The starting design was a 94-residue minibinder directed against an anti-sigma-factor antagonist, shown here as what may be a single domain.

Target sequence: MGVDYRANYGIGFKVNLNSDDCDFHLGEHLEDVLYDTHYRYFRVGCGNYTGEDDDYFVILGSVGDLSNLKELGEELKSFLLEKQLISEDQEADLVGGLYIY

Starting binder sequence: SSSDDDEEIERFARFIIRILRDLVEEDDEVSEEDVKVSEEYIDGKKAIQIFVTKKVGKALLRRIKETGDPEIKRVLNILFPGADEELIEALLNN

Predicted starting complex, target first:
């Protein structure tokens, strides 16, 4: 059986950069930005094998405590806005990515 | 061999994609932009990614409640592993 898969899902945001000067290293940038945080990220390809136009999503590291999920989502939003990774008009949503290999 | 692996990867992905595309066609709340599929090759091996929104999760739950279809339930569990049905419904409700 040669098929494995991983699923990433959570409450989070799609990364939305206002500048094209960061796009070639976004994965490395996110590794730096999210260092020492409990946030996670995952990537979804756009069909371009170069990876230039991949979508990235940053999500809460856990969804097990529903009682303060709204507060945690607002903290993530503030963090990502400070890092200039999203726009003010974005709201947290549930997103999921499945990787089959 | 890698050729056999690619066929199994494609077959598994086609099973999931077929169910998701049926949702887009049949469910008024799900649109084409709620499902994205991409293909990559890493070191000559095929990998397939599938992105879904919460609208897809809601539609899968509706279909499970309506039909009890074990294939639909399997796809939901593949996309949201480790979450029980109560947690999934709480995350999906607005």
């Amino acid at each position: 059986m040669g098929v494995d898969y991983r699923a990433n899902y959570g409450i989070g945001f799609k990364v939305n950069l206002n500048s094209d000067d960061c796009d070639f290293h976004l994965g490395e940038h996110l590794e730096d930005v999210l260092y020492d945080t409990h946030y996670r990220y995952f990537r979804v390809g756009c069909g371009n094998y170069t990876g230039e136009d991949d979508d990235y999503f940053v999500i809460l590291g856990s969804v097990g405590d529903l009682s303060n999920l709204k507060e945690l989502g607002e903290e993530l939003k503030s963090f990502l806005l400070e890092k200039q990774l999203i726009s003010e008009d974005q709201e947290a949503d549930l997103v999921g990515g499945l990787y089959i290999y | 061999s890698s050729s056999d692996d690619d066929e199994e990867i494609e077959r598994f992905a086609r099973f999931i994609i077929r169910i998701l595309r049926d949702l887009v066609e049949e469910d008024d709340e799900v649109s084409e932009e709620d499902v994205k599929v991409s293909e990559e090759y890493i070191d000559g091996k095929k990998a397939i990614q599938i992105f879904v929104t919460k609208k897809v999760g809601k539609a899968l739950l509706r279909r499970i409640k309506e039909t009890g279809d074990p294939e639909i339930k399997r796809v939901l569990n593949i996309l949201f592993p480790g979450a029980d049905e109560e947690l999934i419904e709480a995350l999906l409700n607005n």

All structures and binding outcomes described here were estimated by computation, and none was measured.

The binder's second strand paired with the target, with Ile48, Ile50 and Val52 making backbone hydrogen bonds to target Ile100, Leu98 and Gly96, respectively. Beside it, the first strand formed salt bridges to target Asp55 and Arg43. The binder's first helix rested against target Val3, Tyr5, Ile100 and Tyr101, while its third and fourth helices and the loop between them covered a largely nonpolar surface that included target Tyr9, Leu66, Leu94 and Leu98.

Each variant was compared with the parent sequence, meaning the best design up to that point. Replacements always refer to binder positions.

## Variant 1: F80V

Phe80, in the loop after the binder's third helix, packed against target Tyr9 and Leu94. Its replacement by valine was predicted to weaken binding greatly, and the parent sequence was kept. The variant could not be placed on the target with confidence. Valine is nonpolar but short, and it probably could not fill the space occupied by the ring.

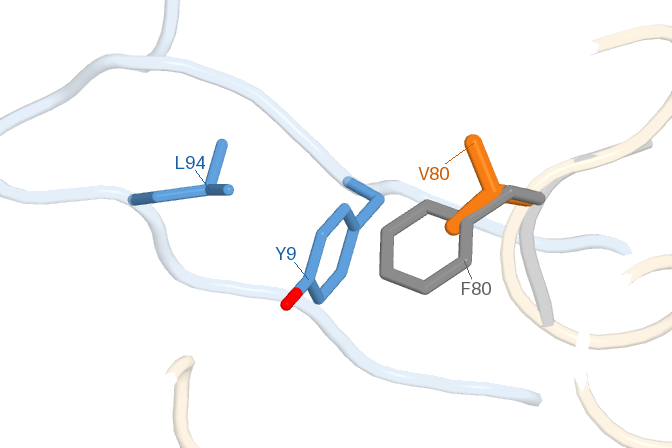
F80V beside target Tyr9 and Leu94, with the old side chain in gray, the new one in orange and target residues in blue. In every panel, a dashed line is a polar contact in that particular model; the description keeps to bonds found in a majority of the models.

## Variant 2: E40Y and K54Y

Glu40, on the binder's first strand, formed a salt bridge with target Arg43. Lys54, on the second helix, formed another with target Asp93, packed on Asp93 and Leu94, and shared a backbone hydrogen bond with Leu94. The calculation disfavored tyrosines at these positions, and both were dropped.

Tyr40 packed on target Tyr99 and Tyr54 on target Asp93, but the salt bridges and the bond to Leu94 were gone. The aromatic packing apparently did not repay these losses, although the cost of each replacement was not separated.

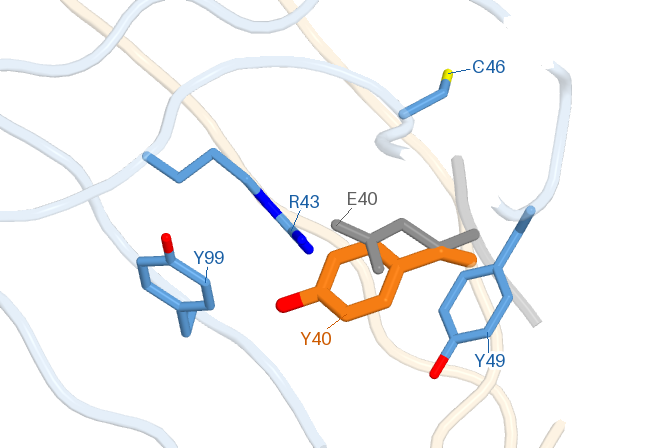
E40Y with target Arg43, Cys46, Tyr49 and Tyr99.

## Variant 3: F80E

Here glutamate took the place of Phe80, the loop residue lying against target Tyr9 and Leu94. The predicted effect was strongly negative, so phenylalanine stayed. Again no reliable bound arrangement emerged. A carboxylate is costly to bury against nonpolar groups, and the results with valine and glutamate together suggested a need for both bulk and hydrophobic character.

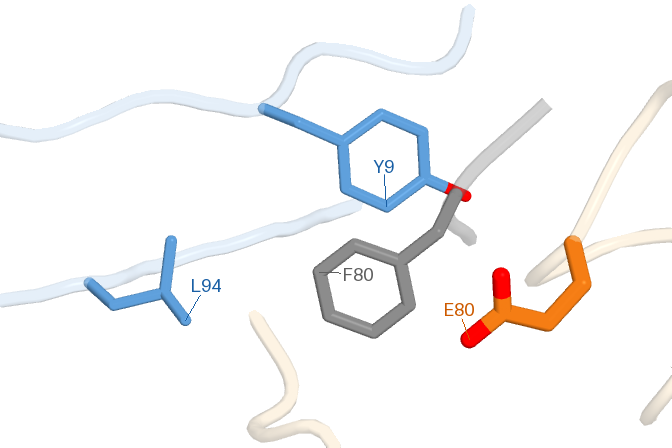
F80E near target Tyr9 and Leu94.

## Variant 4: S38E and P81A

Ser38, on the binder's first strand, lay against target Gly45 and hydrogen-bonded to its backbone. Pro81, in the binder's loop, packed on target Ala7 and Tyr9 and accepted a backbone hydrogen bond from Tyr9. The double replacement was predicted to be harmful and was not retained.

The variant's position on the target was uncertain. Glutamate may have been too large for a site so near the target backbone, or alanine may have loosened the loop, and either could have sufficed.

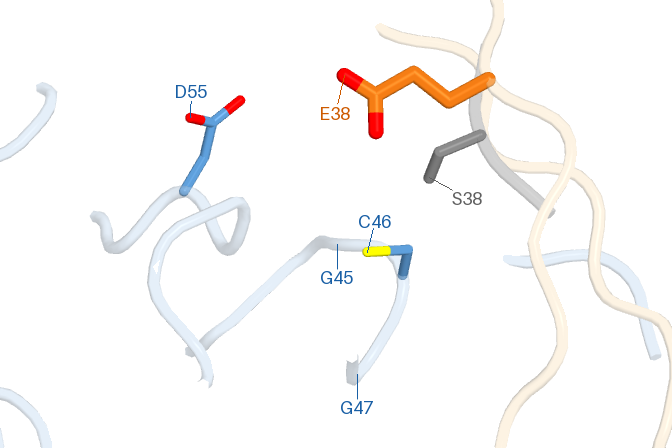
S38E with target Gly45, Cys46, Gly47 and Asp55.

## Variant 5: Q49M and A83T

Gln49, on the binder's second strand, hydrogen-bonded to the backbone of target Arg43 and Gly45 and packed on Val44 and Tyr99. Ala83, in the binder's loop, only grazed target Tyr9. Methionine and threonine at these sites were together predicted to weaken binding, leaving the parent sequence in place.

Met49 kept only the packing on Tyr99. Thr83 gained a hydrogen bond to Tyr9, but binder Pro81 lost its own, and binder Phe80 and Leu91 lost contact with target Leu94 and Ile11, respectively. Either the missing polar group at position 49 or a disturbed loop could have been responsible.

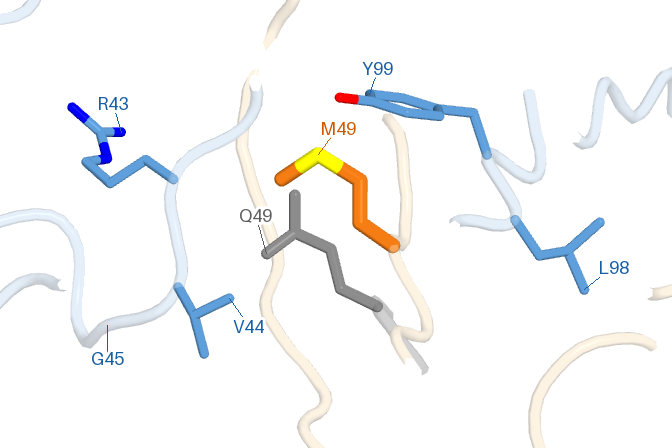
Q49M among target Arg43, Val44, Gly45, Leu98 and Tyr99.

## Variant 6: R11E and K54R

Arg11, on the binder's first helix, had no consistent contact with the target, whereas Lys54 engaged target Asp93 and Leu94. Changing them to glutamate and arginine was predicted to be advantageous, and this variant became the parent sequence.

Glu11 also stayed clear of the target. Arg54 preserved the salt bridge, packing and backbone bond of the lysine, and binder Ala90 now touched target Leu66. Arginine's broad guanidinium group may suit Asp93 better, but the contacts changed little and the gain could not be assigned to either replacement.

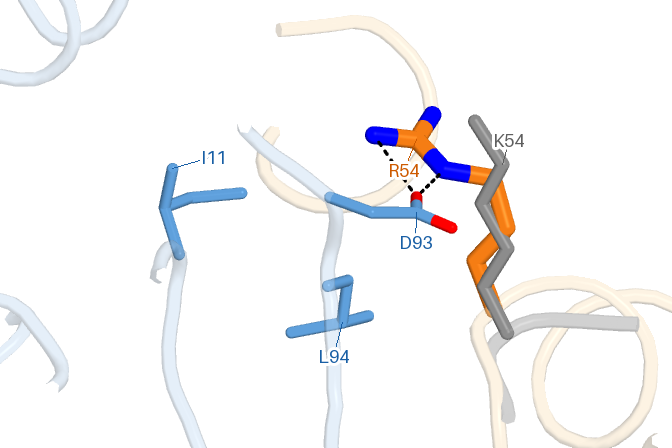
K54R beside target Ile11, Asp93 and Leu94.

## Variant 7: F12L and F51W

Phe12, on the binder's first helix, packed on target Val3, Tyr5 and Ile100. Phe51, on the second strand, packed on target Val44, Phe57 and Val95. Making the first smaller and the second larger was predicted to be highly damaging, and both phenylalanines were kept.

Leu12 no longer reached Val3, while Trp51 kept the old partners and added target Phe42. Binder Gln49 gained a hydrogen bond to the target Arg43 backbone, a contact absent from the current parent sequence, but binder Pro81 lost its bond to target Tyr9. A gap at position 12 or crowding at 51 might explain the result.

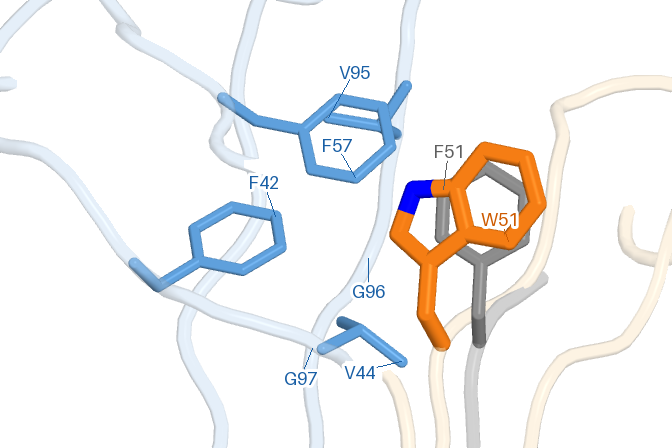
F51W with target Phe42, Val44, Phe57, Val95, Gly96 and Gly97.

## Variant 8: E7K

Glu7, on the binder's first helix, made no lasting contact with the target. Reversing its charge was disfavored by the calculation, and glutamate remained. Lys7 likewise had no steady partner. Elsewhere, binder Gln49 gained a bond to the target Arg43 backbone and binder Leu91 lost packing on target Tyr9. These shifts did not clearly explain the outcome, though added positive charge may be unsuited to a target that is acidic overall.

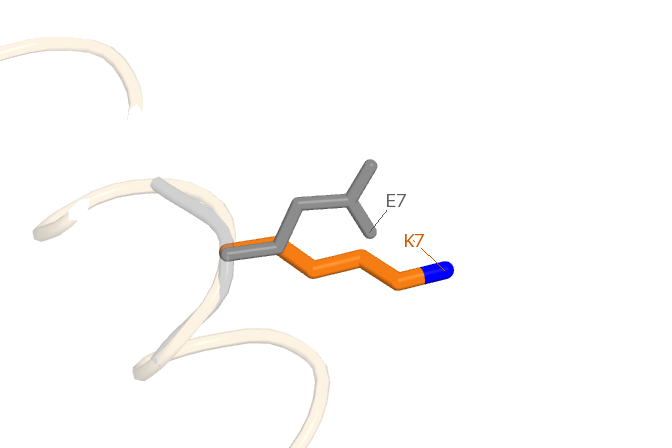
E7K, with no target residue near enough to be drawn.

## Variant 9: L79K

Leu79, on the binder's third helix, packed against target Leu98. A lysine here was predicted to weaken binding severely and was discarded. No trustworthy model of the complex was obtained. The likely difficulty was a charged group in a leucine-to-leucine contact, where it would lose water without gaining a partner.

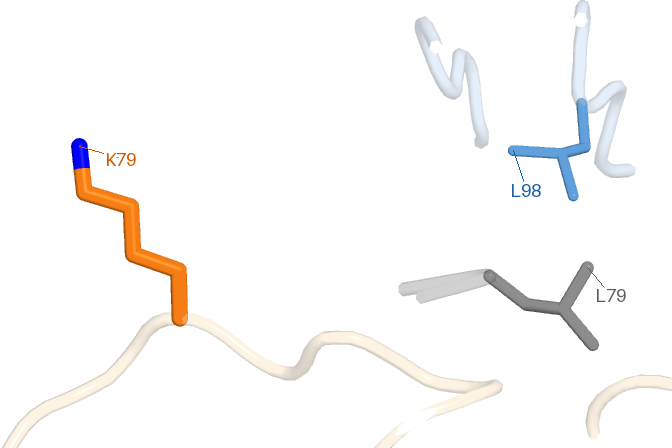
L79K near target Leu98, with the variant superimposed on the earlier design's pose.

## Variant 10: K46R

Lys46, on the binder's second strand, just brushed target Ile100 and Tyr101. The predicted effect of arginine was negative, so the parent sequence stood. Arg46 made the same marginal contacts, which offered no explanation for the difference.

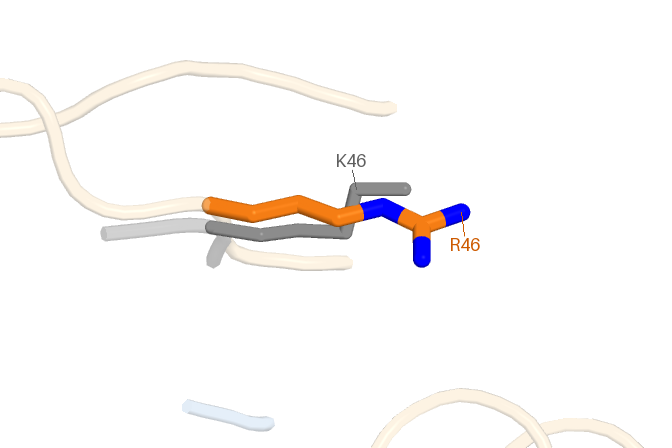
K46R, with no target residue within drawing distance.

## Variant 11: R54T

Arg54 packed on target Asp93 and Leu94, with a salt bridge to the former and a backbone bond to the latter. Threonine in its place was predicted to be harmful, and arginine was retained.

Thr54 kept the backbone bond and made further hydrogen bonds to Asp93 and the Leu94 backbone, while binder Gln49 bonded to the target Arg43 backbone. The salt bridge and packing at position 54 disappeared, however, suggesting that a long, positive side chain was worth more than neutral hydrogen bonds.

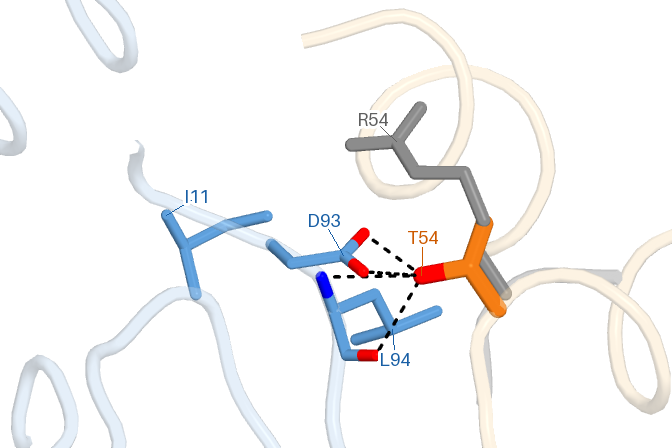
R54T next to target Ile11, Asp93 and Leu94.

## Variant 12: I48Y

Ile48, on the binder's second strand, engaged target Ile100 through a backbone hydrogen bond. Tyrosine at this position was predicted to strengthen binding and was carried forward.

Tyr48 kept that bond and also packed on Ile100. Nearby, binder Glu40 gained packing on target Tyr99, and binder Ala47 on target Tyr101. The ring probably reached nonpolar surface that isoleucine had left uncovered, without disturbing the strand pairing.

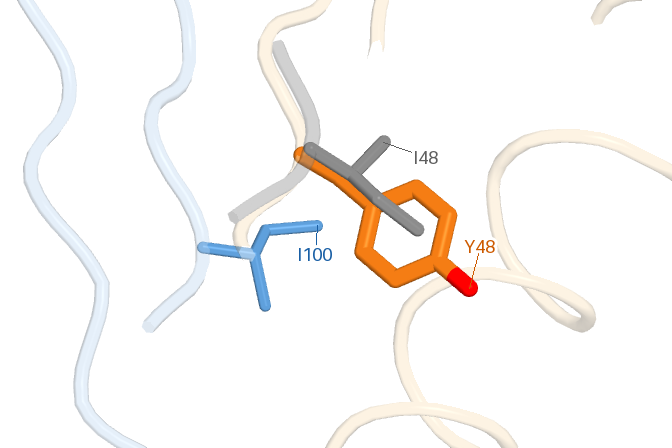
I48Y alongside target Ile100.

## Variant 13: F51L

This time Phe51, which lay against target Val44, Phe57 and Val95, was replaced on its own. Leucine was predicted to be damaging and was not adopted.

Leu51 touched only Val44. The binder also lost the salt bridge from Lys36 to target Asp55, the packing of Ser38 on target Gly45, and the backbone bond from Arg54 to target Leu94. The phenyl ring thus seemed to fill this site and steady its neighbors. Tryptophan had also come with a predicted loss, though only in combination with F12L.

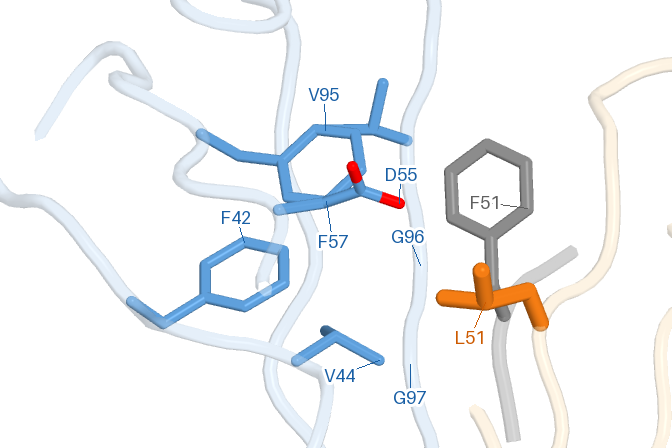
F51L with target Phe42, Val44, Asp55, Phe57, Val95, Gly96 and Gly97.

## Variant 14: R54H and E86I

Arg54 held the salt bridge to target Asp93, and Glu86, on the binder's fourth helix, barely reached target Leu66. The calculation strongly disfavored their replacement by histidine and isoleucine, and neither was kept.

His54 retained the packing and backbone bond, but offered Asp93 only a hydrogen bond. Ile86 found no steady partner. As histidine is mostly uncharged at neutral pH, the result fitted the pattern seen with tyrosine and threonine, although Ile86 may have shared in the penalty.

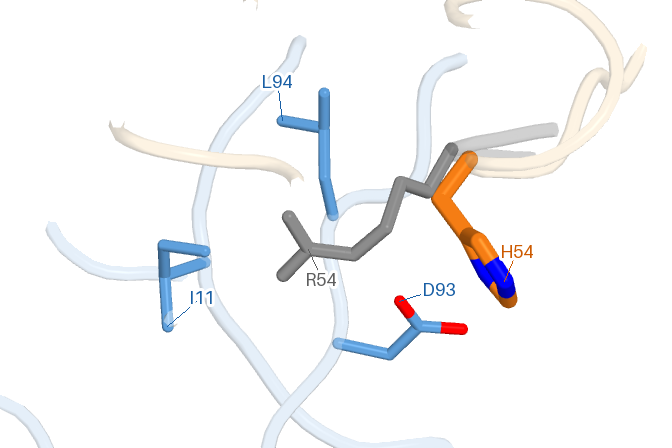
R54H beside target Ile11, Asp93 and Leu94.

## Variant 15: I50K

Ile50, in the middle of the binder's second strand, packed on target Leu98 and paired with its backbone. Lysine was predicted to be very harmful, so isoleucine stayed. The calculation settled on no dependable placement for this variant. As with L79K, a charge had replaced a hydrophobic partner of Leu98, and the loss of a branched residue that favors strands may also have unsettled the pairing.

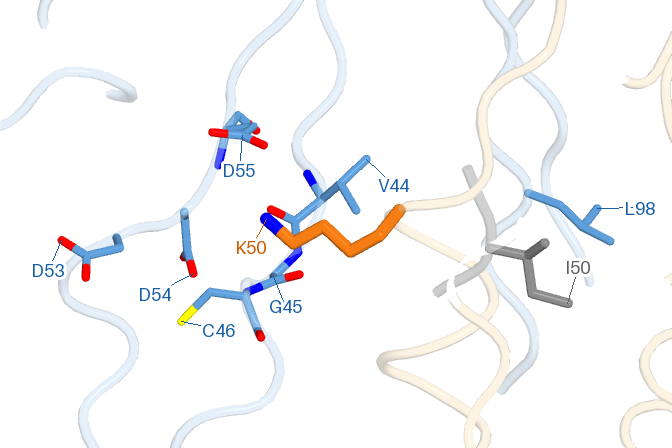
I50K, overlaid on the earlier design's pose, with target Val44, Gly45, Cys46, Asp53, Asp54, Asp55 and Leu98.

## Variant 16: Q49S

In the parent sequence, binder Gln49 packed on target Val44 and Tyr99 and hydrogen-bonded to the Gly45 backbone. Shortening it to serine was predicted to be helpful, and the variant became the new parent sequence.

Ser49 kept the hydrogen bond and packed on Gly45 and Tyr99. The binder's first strand adjusted as well: Ser38 packed on target Cys46 instead of Gly45, and the Tyr41 backbone bonded to target Asn48. Binder Glu40 lost its packing on Tyr99 and approached the like-charged target Asp54, a possible cost. Serine perhaps allowed a closer fit while preserving the bond to Gly45 that methionine had lacked.

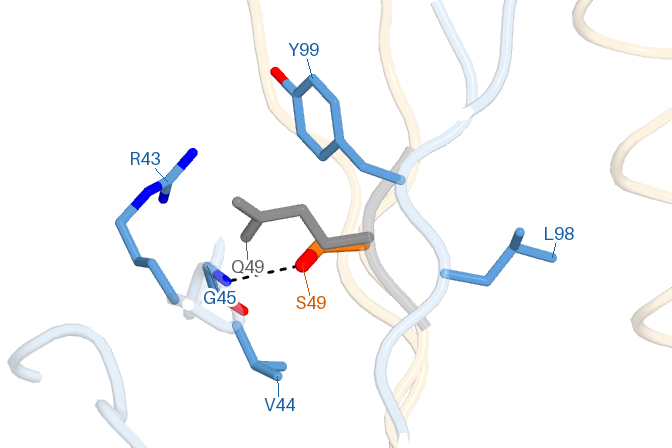
Q49S among target Arg43, Val44, Gly45, Leu98 and Tyr99.

## Variant 17: A90I

Ala90, on the binder's fourth helix, packed against target Leu66. Isoleucine was predicted to be tolerated, with essentially no change, and alanine was retained. Ile90 touched the same leucine and gained no other partner, so its extra bulk apparently added little.

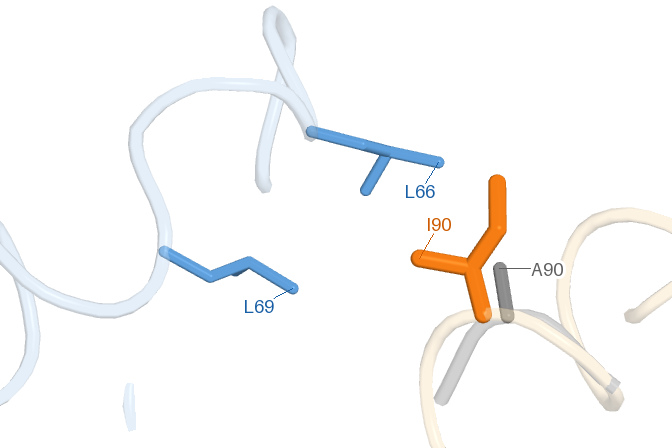
A90I near target Leu66 and Leu69.

## The final design and the target's preferences

The best design was variant 16, which carried R11E, I48Y, Q49S and K54R. Its interface was modelled with confidence, and it was predicted to bind much more strongly than the starting design.

Final binder sequence: SSSDDDEEIEEFARFIIRILRDLVEEDDEVSEEDVKVSEEYIDGKKAYSIFVTRKVGKALLRRIKETGDPEIKRVLNILFPGADEELIEALLNN

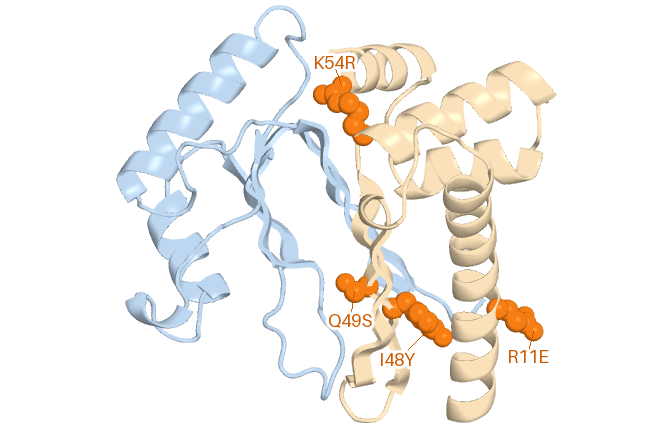
The whole final complex, with the target in pale blue, the binder in pale orange and side chains that differ from the start as orange spheres.

The predictions favored a binder strand paired with target Gly96, Leu98 and Ile100 and flanked by well-fitted hydrophobic side chains. On the binder, these were tyrosine at 48 against target Ile100, Ile50 and Leu79 against target Leu98, Phe51 against target Val44, Phe57 and Val95, and Phe80 against target Tyr9 and Leu94. Among polar contacts, they favored a small hydrogen-bonding residue at binder position 49, facing target Gly45, and a long, positive one at 54, facing target Asp93. Binder Phe12, Ser38, Glu40 and Pro81 also appeared worth preserving, although each was replaced only alongside another residue.

The calculation disfavored charges at binder positions 50, 79 and 80, smaller side chains at 51 and 80, and loss of the salt bridge at 54. Extra bulk at 90 brought no predicted benefit, and even replacements with little or no target contact, E7K and K46R, carried a predicted cost.